# Side-chain substitutions in a minibinder against a DUF2845 protein

The starting design is an 87-residue minibinder that lies against its target, a DUF2845 domain-containing protein from an uncultured Desulfobacter species, largely through β-strands. All structures and binding effects described here are computed, not measured.

Target sequence: MRSYVNTYAFRCGDGKRNLASEGQHKYQILKDCGPPVSKEIVGVDESRGVYRIVEEWLYIINERGSKQMYLIKFDDKGIAVKIDWLGKQI

Starting binder sequence: QLLRRNNRSAIALSVKKGESVTFTLDDGDTITVTVDEDGEDADATPSSPNLEVEVDEPLAGVIDDNGNYVEDDDHAVVVLKVQYLDQ

In silico complex, binder last:
């Protein structure tokens, strides 16, 4: 039985030695990757008095002279539930 | 609808040195990653010629159940960037 997983992720942090991966809490990603270029709260569900905050962080990572864009989507518990590679910054 | 589908993926795999792991994309295509016995190089083979794969240099370690990188002497974490070709 394995104690490790394969997941959607990108390398970040000083020397690209850390990973931002799905399943991590946003504070772990902030610690490992530093501040994103942009943060945006993209949804609040007010029905039935339940709030579900959907937040997105944009990272731009320099990879061998190329700037790559990654978008992290967080659920209302602060867990990264989707990481999208958006391609090269133009 | 294909306009809502991201045809790019960034993926991290934990692979024992000298072994291979196969990752399955959401659409059923696969990518097989092999790490050499020294853990210094990795190769990635997509299941379809319509996929392009870039492989970063391996990190010595694994990804644990919480998605965290943990150093390990017997494994490598391989990060892939995968995208569908336009032709």
């Amino acid at each position: 039985m394995r104690s490790y997983v394969n997941t959607y992720a990108f390398r970040c942090g000083d020397g690209k030695r850390n990973l931002a991966s799905e399943g991590q809490h946003k504070y772990q990603i902030l610690k490992d990757c530093g501040p994103p270029v942009s943060k945006e709260i993209v949804g609040v569900d007010e029905s039935r008095g339940v709030y579900r905050i959907v937040e997105e962080w944009l990272y731009i990572i320099n990879e061998r002279g190329s700037k790559q864009m990654y978008l992290i989507k967080f659920d209302d518990k602060g867990i990264a539930v989707k990481i999208d590679w958006l391609g090269k910054q133009i | 609808q294909l306009l809502r589908r991201n045809n790019r993926s960034a993926i991290a795999l934990s692979v024992k040195k000298g072994e291979s792991v196969t990752f399955t994309l959401d659409d059923g295509d696969t990518i097989t990653v092999t790490v050499d016995e020294d853990g210094e190089d990795a190769d990635a083979t997509p299941s379809s010629p319509n996929l392009e794969v870039e492989v970063d240099e391996p990190l010595a370690g694994v990804i644990d159940d919480n998605g965290n990188y943990v150093e390990d002497d017997d494994h490598a974490v391989v990060v892939l960037k995968v995208q569908y070709l336009d032709q």

The binder's first strand pairs with the target backbone, A10 with target A9 and A12 with target T7. Binder I63, on the sixth strand, pairs with target V5, while binder D56 and K81 form salt bridges with target R64 and E63, respectively.

Substitutions are always in the binder. Each variant is built on and compared with the reference, the best design so far.

## 1. R8K/L13H

On the first strand, R8 lies against target W85, L86 and G87 and hydrogen-bonds to the L86 backbone, while L13 touches target N6. With both replaced, predicted binding is much weaker. No reliable bound arrangement emerges, so neither new contacts nor individual responsibility can be assigned.

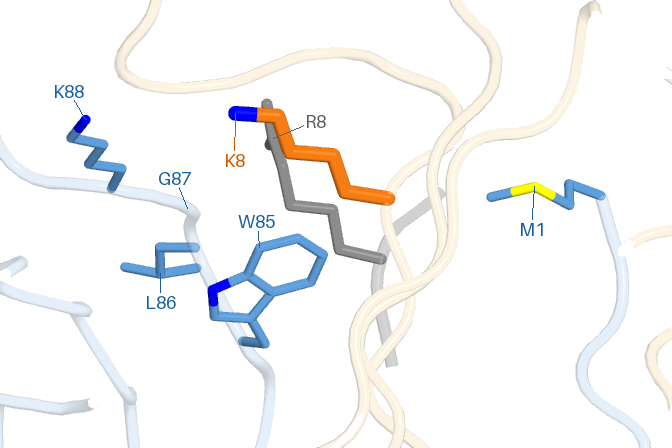
R8K near target W85, L86 and G87, with the old side chain gray, the new one orange and target residues blue. The close-ups each come from a single predicted structure, whose polar contacts are dashed; the text counts only contacts that most of the models share.

## 2. D65E/N68Y

Loop residue D65 grazes target S3 and V5, and N68, on the seventh strand, hydrogen-bonds to target Q24. The variant comes out ahead in the prediction and becomes the reference.

E65 remains peripheral, whereas Y68 rests against target Q24 and Q28 and hydrogen-bonds to the H25 backbone. Tyrosine's broad ring and hydroxyl plausibly suit this polar patch, although the two substitutions are not separated.

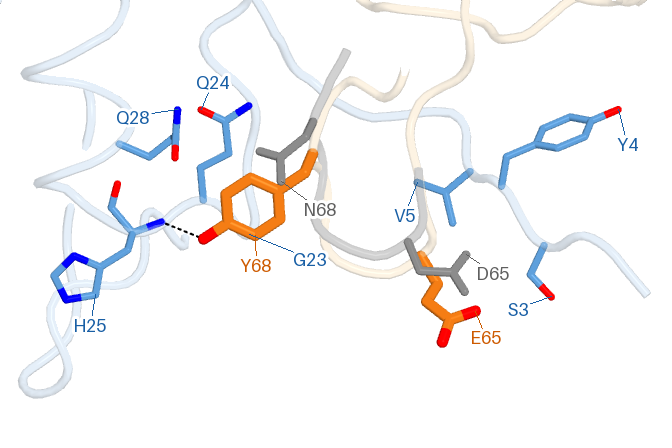
N68Y and D65E with target S3, Y4, V5, Q24, H25 and Q28.

## 3. V79S/K81T

On the eighth strand, V79 touches target R11, and K81 contacts target W85 while forming its salt bridge with E63. Predicted affinity decreases.

S79 and T81 still reach target R11 and W85, but the salt bridge is gone. Losing that charge pair is a likely cost, and serine's smaller nonpolar surface may add to it.

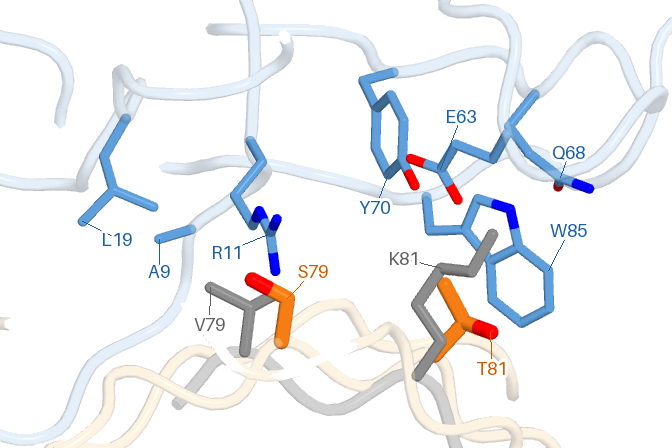
K81T and V79S with target R11, E63 and W85.

## 4. R8Y/D26I

R8 spans target W85 through G87, and loop residue D26 only brushes target Y8. This pair is predicted to be very harmful.

The new tyrosine touches target W85 and G87 but loses the hydrogen bond to L86, and I26 finds no consistent partner. Binder E57 and Q83 also lose interactions with target R11 and W85. A rigid ring may be a poor replacement for flexible arginine, though D26I could contribute.

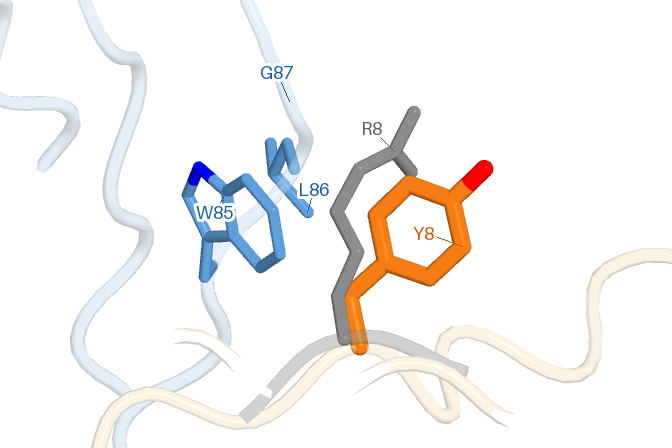
R8Y beside target W85, L86 and G87.

## 5. I11L

I11, in the first strand, sits against target Y8. Exchanging it for its isomer is predicted to be harmless, with no clear gain, and the reference stays. Leucine keeps the contact, suggesting that either aliphatic shape can cover the aromatic ring.

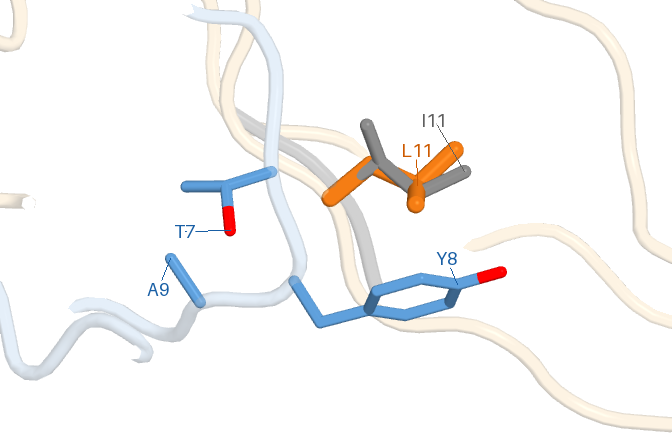
I11L with target T7, Y8 and A9.

## 6. L13N

L13 lies against target N6. Predicted binding is essentially unchanged, and the substitution is not kept. Asparagine makes only a faint contact with target N6, so leucine's packing here probably contributes little.

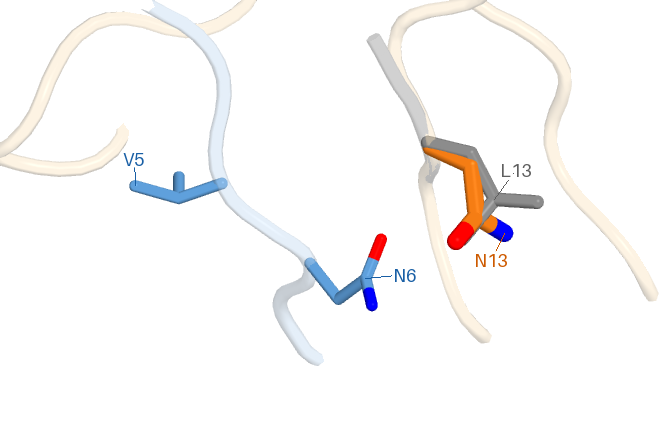
L13N near target V5 and N6.

## 7. A12T

A12 pairs with the backbone of target T7 and touches target L19. Predicted affinity decreases sharply, and the model finds no dependable placement for the binder. Threonine ordinarily suits β-strands, but its branched side chain may not fit where the two backbones meet.

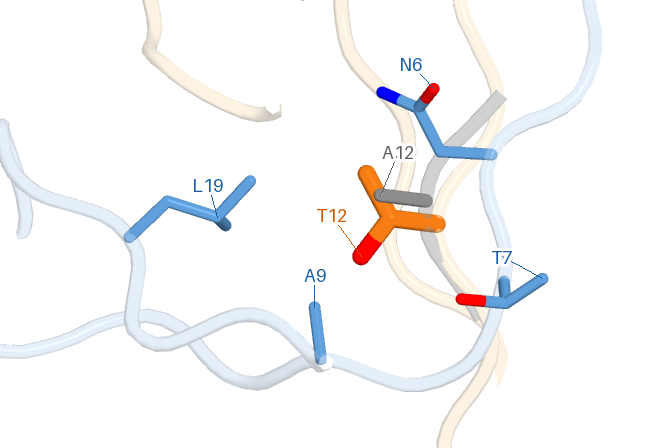
A12T with target T7, A9 and L19.

## 8. I11L/E54D

I11 contacts target Y8, and E54, on the fifth strand, forms a salt bridge with target R64. Predicted binding is stronger, and both substitutions enter the reference.

L11 and D54 keep the same partners. Since I11L alone was neutral, the gain presumably comes from E54D or the combination. The shorter aspartate may hold the charge pair with less flexibility, but the contacts do not settle this.

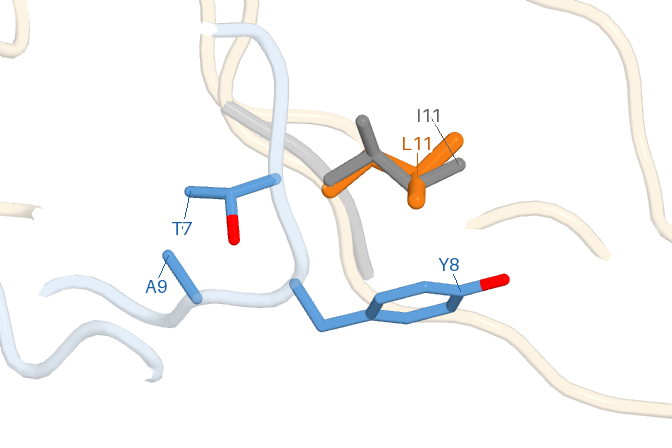
I11L against target Y8, with T7 and A9 alongside.

## 9. D54S/D64M

D54 pairs with target R64, while binder D64, on the sixth strand, lightly touches target S3 and V5. The variant comes out far behind in the prediction.

Neither new residue holds a lasting contact, and the binder shifts. Binder D56 trades target R64 for K16, and binder A10 leaves target Y70. Both salt bridges to target R64 thus disappear, suggesting that they help position the binder, although D64M may share responsibility.

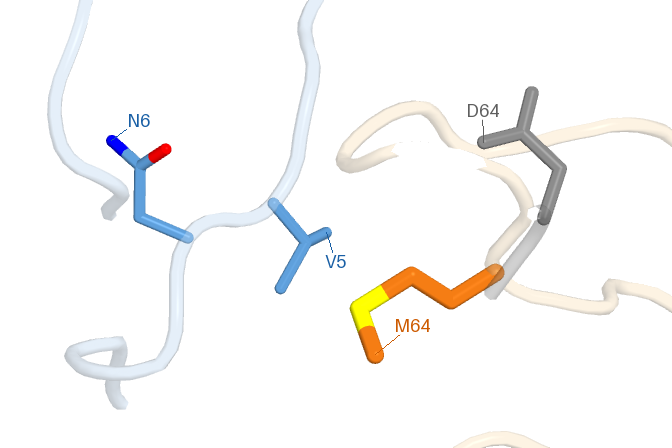
D64M near target V5 and N6, with the old binder superimposed on the new pose.

## 10. R8L/A12I

R8 contacts target W85 through G87, and A12 sits against target T7 and L19. Together, the substitutions are predicted to be severely harmful, leaving no credible complex. Isoleucine, like threonine, is β-branched and may crowd position 12, but arginine's hydrogen-bonding group is removed at the same time.

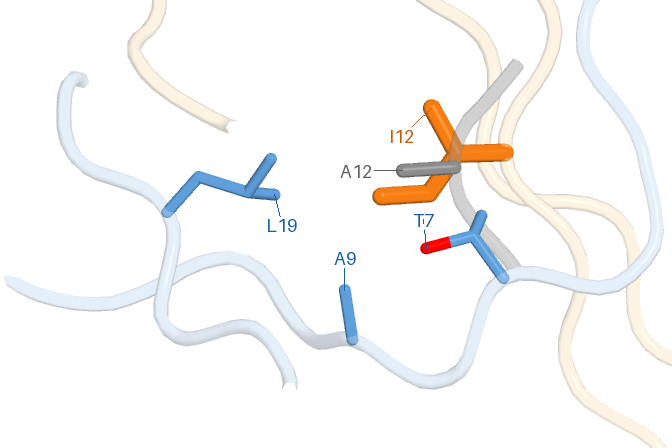
A12I with target T7, A9 and L19.

## 11. E57Q/L59D

Both positions face target R11: loop residue E57 makes a backbone hydrogen bond and a salt bridge, and L59, on the sixth strand, lies against it. Predicted binding is weaker.

Q57 has no persistent contact, while D59 takes over the salt bridge. Relocating the charge apparently does not repay the lost hydrogen bond and nonpolar packing.

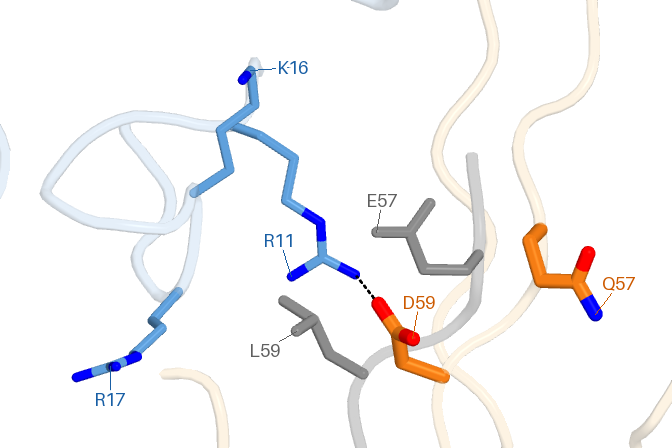
L59D and E57Q with target R11, K16 and R17.

## 12. A10F/L59Y

A10 pairs with target A9 and touches target Y70 and W85, while L59 contacts target R11. Predicted affinity decreases greatly, and no trustworthy binding geometry is found. Either aromatic ring could be too bulky for its site.

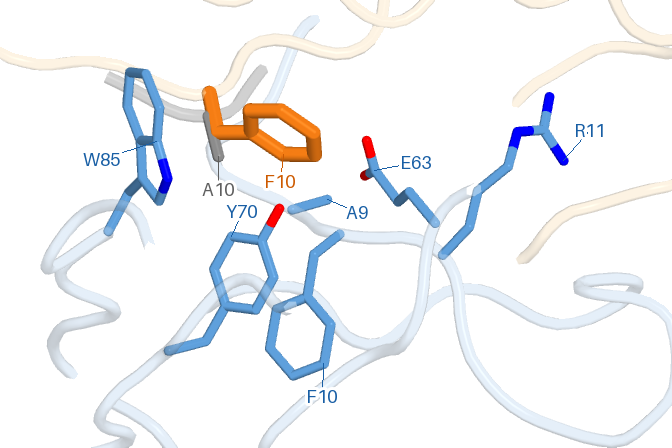
A10F among target A9, Y70 and W85.

## 13. A10F

Here only A10, beside target A9, Y70 and W85, is replaced. The variant falls far behind in the prediction.

F10 touches target Y8, A9, I83, D84 and W85, but its backbone pairing with A9 is lost. Binder L11 also moves from target Y8 to N6 and T7. The ring probably displaces the strand, showing how added contacts can accompany a poorer predicted fit.

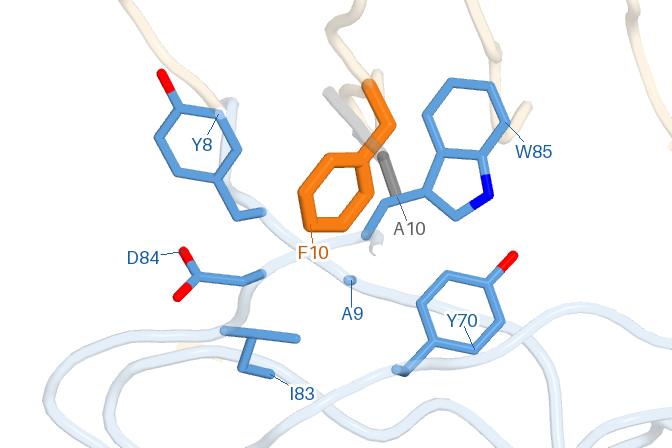
A10F with target Y8, A9, Y70, I83, D84 and W85.

## 14. E57D

E57 engages target R11 through a backbone hydrogen bond and a salt bridge. Shortening it is predicted to be harmless but no improvement, so the reference keeps glutamate. D57 retains only the hydrogen bond, which suggests that this salt bridge is dispensable.

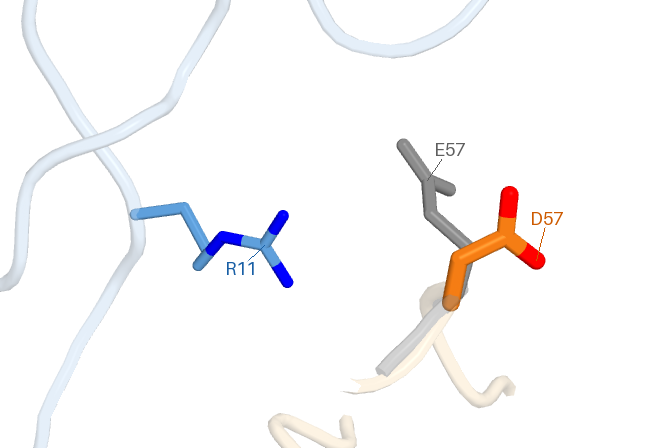
E57D beside target R11.

## 15. R8E/L59W

R8 lies along target W85 through G87, and L59 touches target R11. Predicted binding is far weaker.

E8 contacts target W85 and pairs with its backbone, but loses target L86 and G87. W59 reaches target R11 and L19, while binder Y68 loses its hydrogen bond to target H25. Glutamate's shorter reach and tryptophan's bulk are both plausible causes.

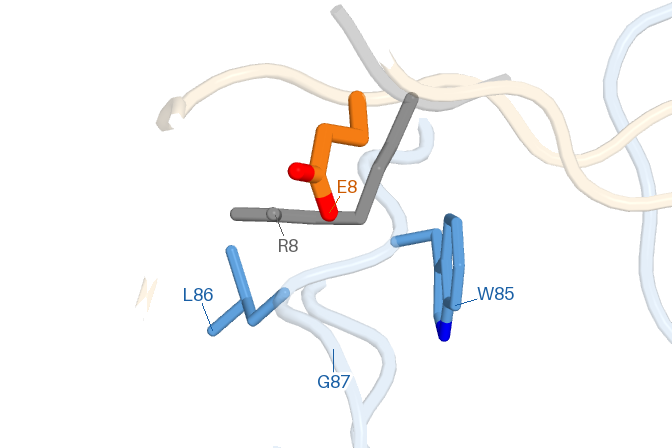
R8E with target W85, L86 and G87.

## 16. R8L

This variant changes only R8, which hydrogen-bonds to target L86 and touches W85 and G87. The substitution is predicted to be harmful.

Leucine still contacts target W85 and L86, but lacks the hydrogen bond and the G87 contact. Arginine's length and hydrogen-bonding tip probably both matter, consistent with the other replacements here. The loss is smaller than with R8L/A12I, implicating A12I in that result.

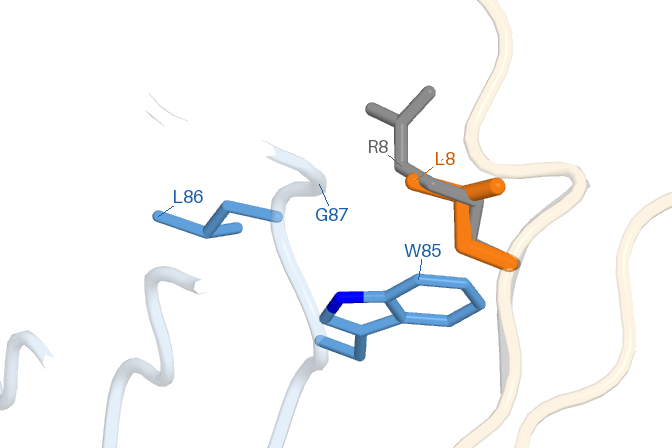
R8L against target W85, L86 and G87.

## 17. S14I

S14, on the first strand, touches target Y4 and makes a backbone hydrogen bond with target N6. Predicted affinity increases, and the variant becomes the reference.

I14 keeps both interactions and adds target V5. Isoleucine favors strands and offers more nonpolar surface, which likely outweighs the contacts lost by binder A12, D56 and I63.

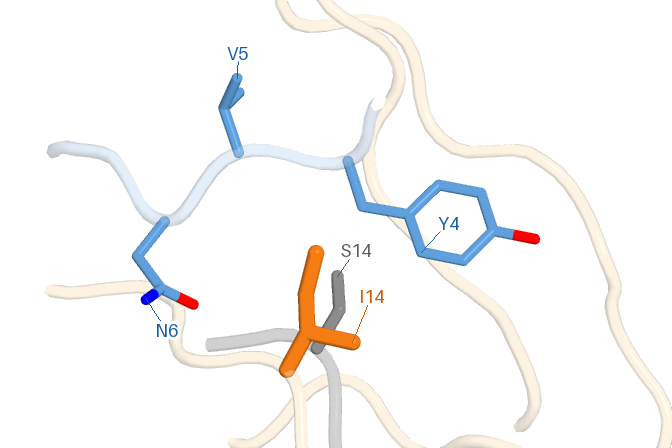
S14I with target Y4, V5 and N6.

## The final design and what the target favors

The best design carries I11L/S14I/E54D/D65E/N68Y. Its predicted binding is much stronger than that of the starting design, and its interface is modelled with confidence.

Final binder sequence: QLLRRNNRSALALIVKKGESVTFTLDDGDTITVTVDEDGEDADATPSSPNLEVDVDEPLAGVIDENGYYVEDDDHAVVVLKVQYLDQ

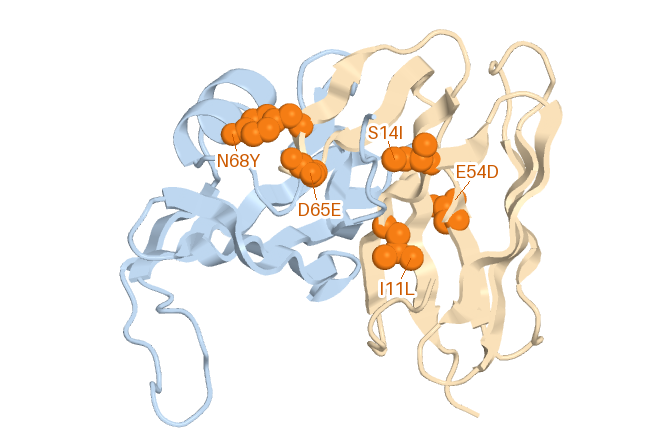
The final complex, with the target pale blue, the binder pale orange and side chains that differ from the start as orange spheres.

The predictions favor close backbone pairing, with small alanines at binder positions 10 and 12 facing target A9 and T7. Along that strand, they favor arginine at 8 to reach target W85 through G87, leucine or isoleucine at 11 against target Y8, and isoleucine at 14 against target Y4 and V5. Position 13 tolerates asparagine.

Elsewhere, the evidence comes mostly from paired substitutions. It supports acidic residues at binder positions 54 and 56 for target R64, lysine at 81 for target E63, and tyrosine at 68 against target Q24, H25 and Q28. Target R11 appears well served by leucine at 59 and either acidic residue at 57.

The predictions argue against enlarging positions 10 or 12, replacing binder R8, or removing the charge pairs with target E63 and R64. Added nonpolar surface is favored where it leaves the strand pairing intact.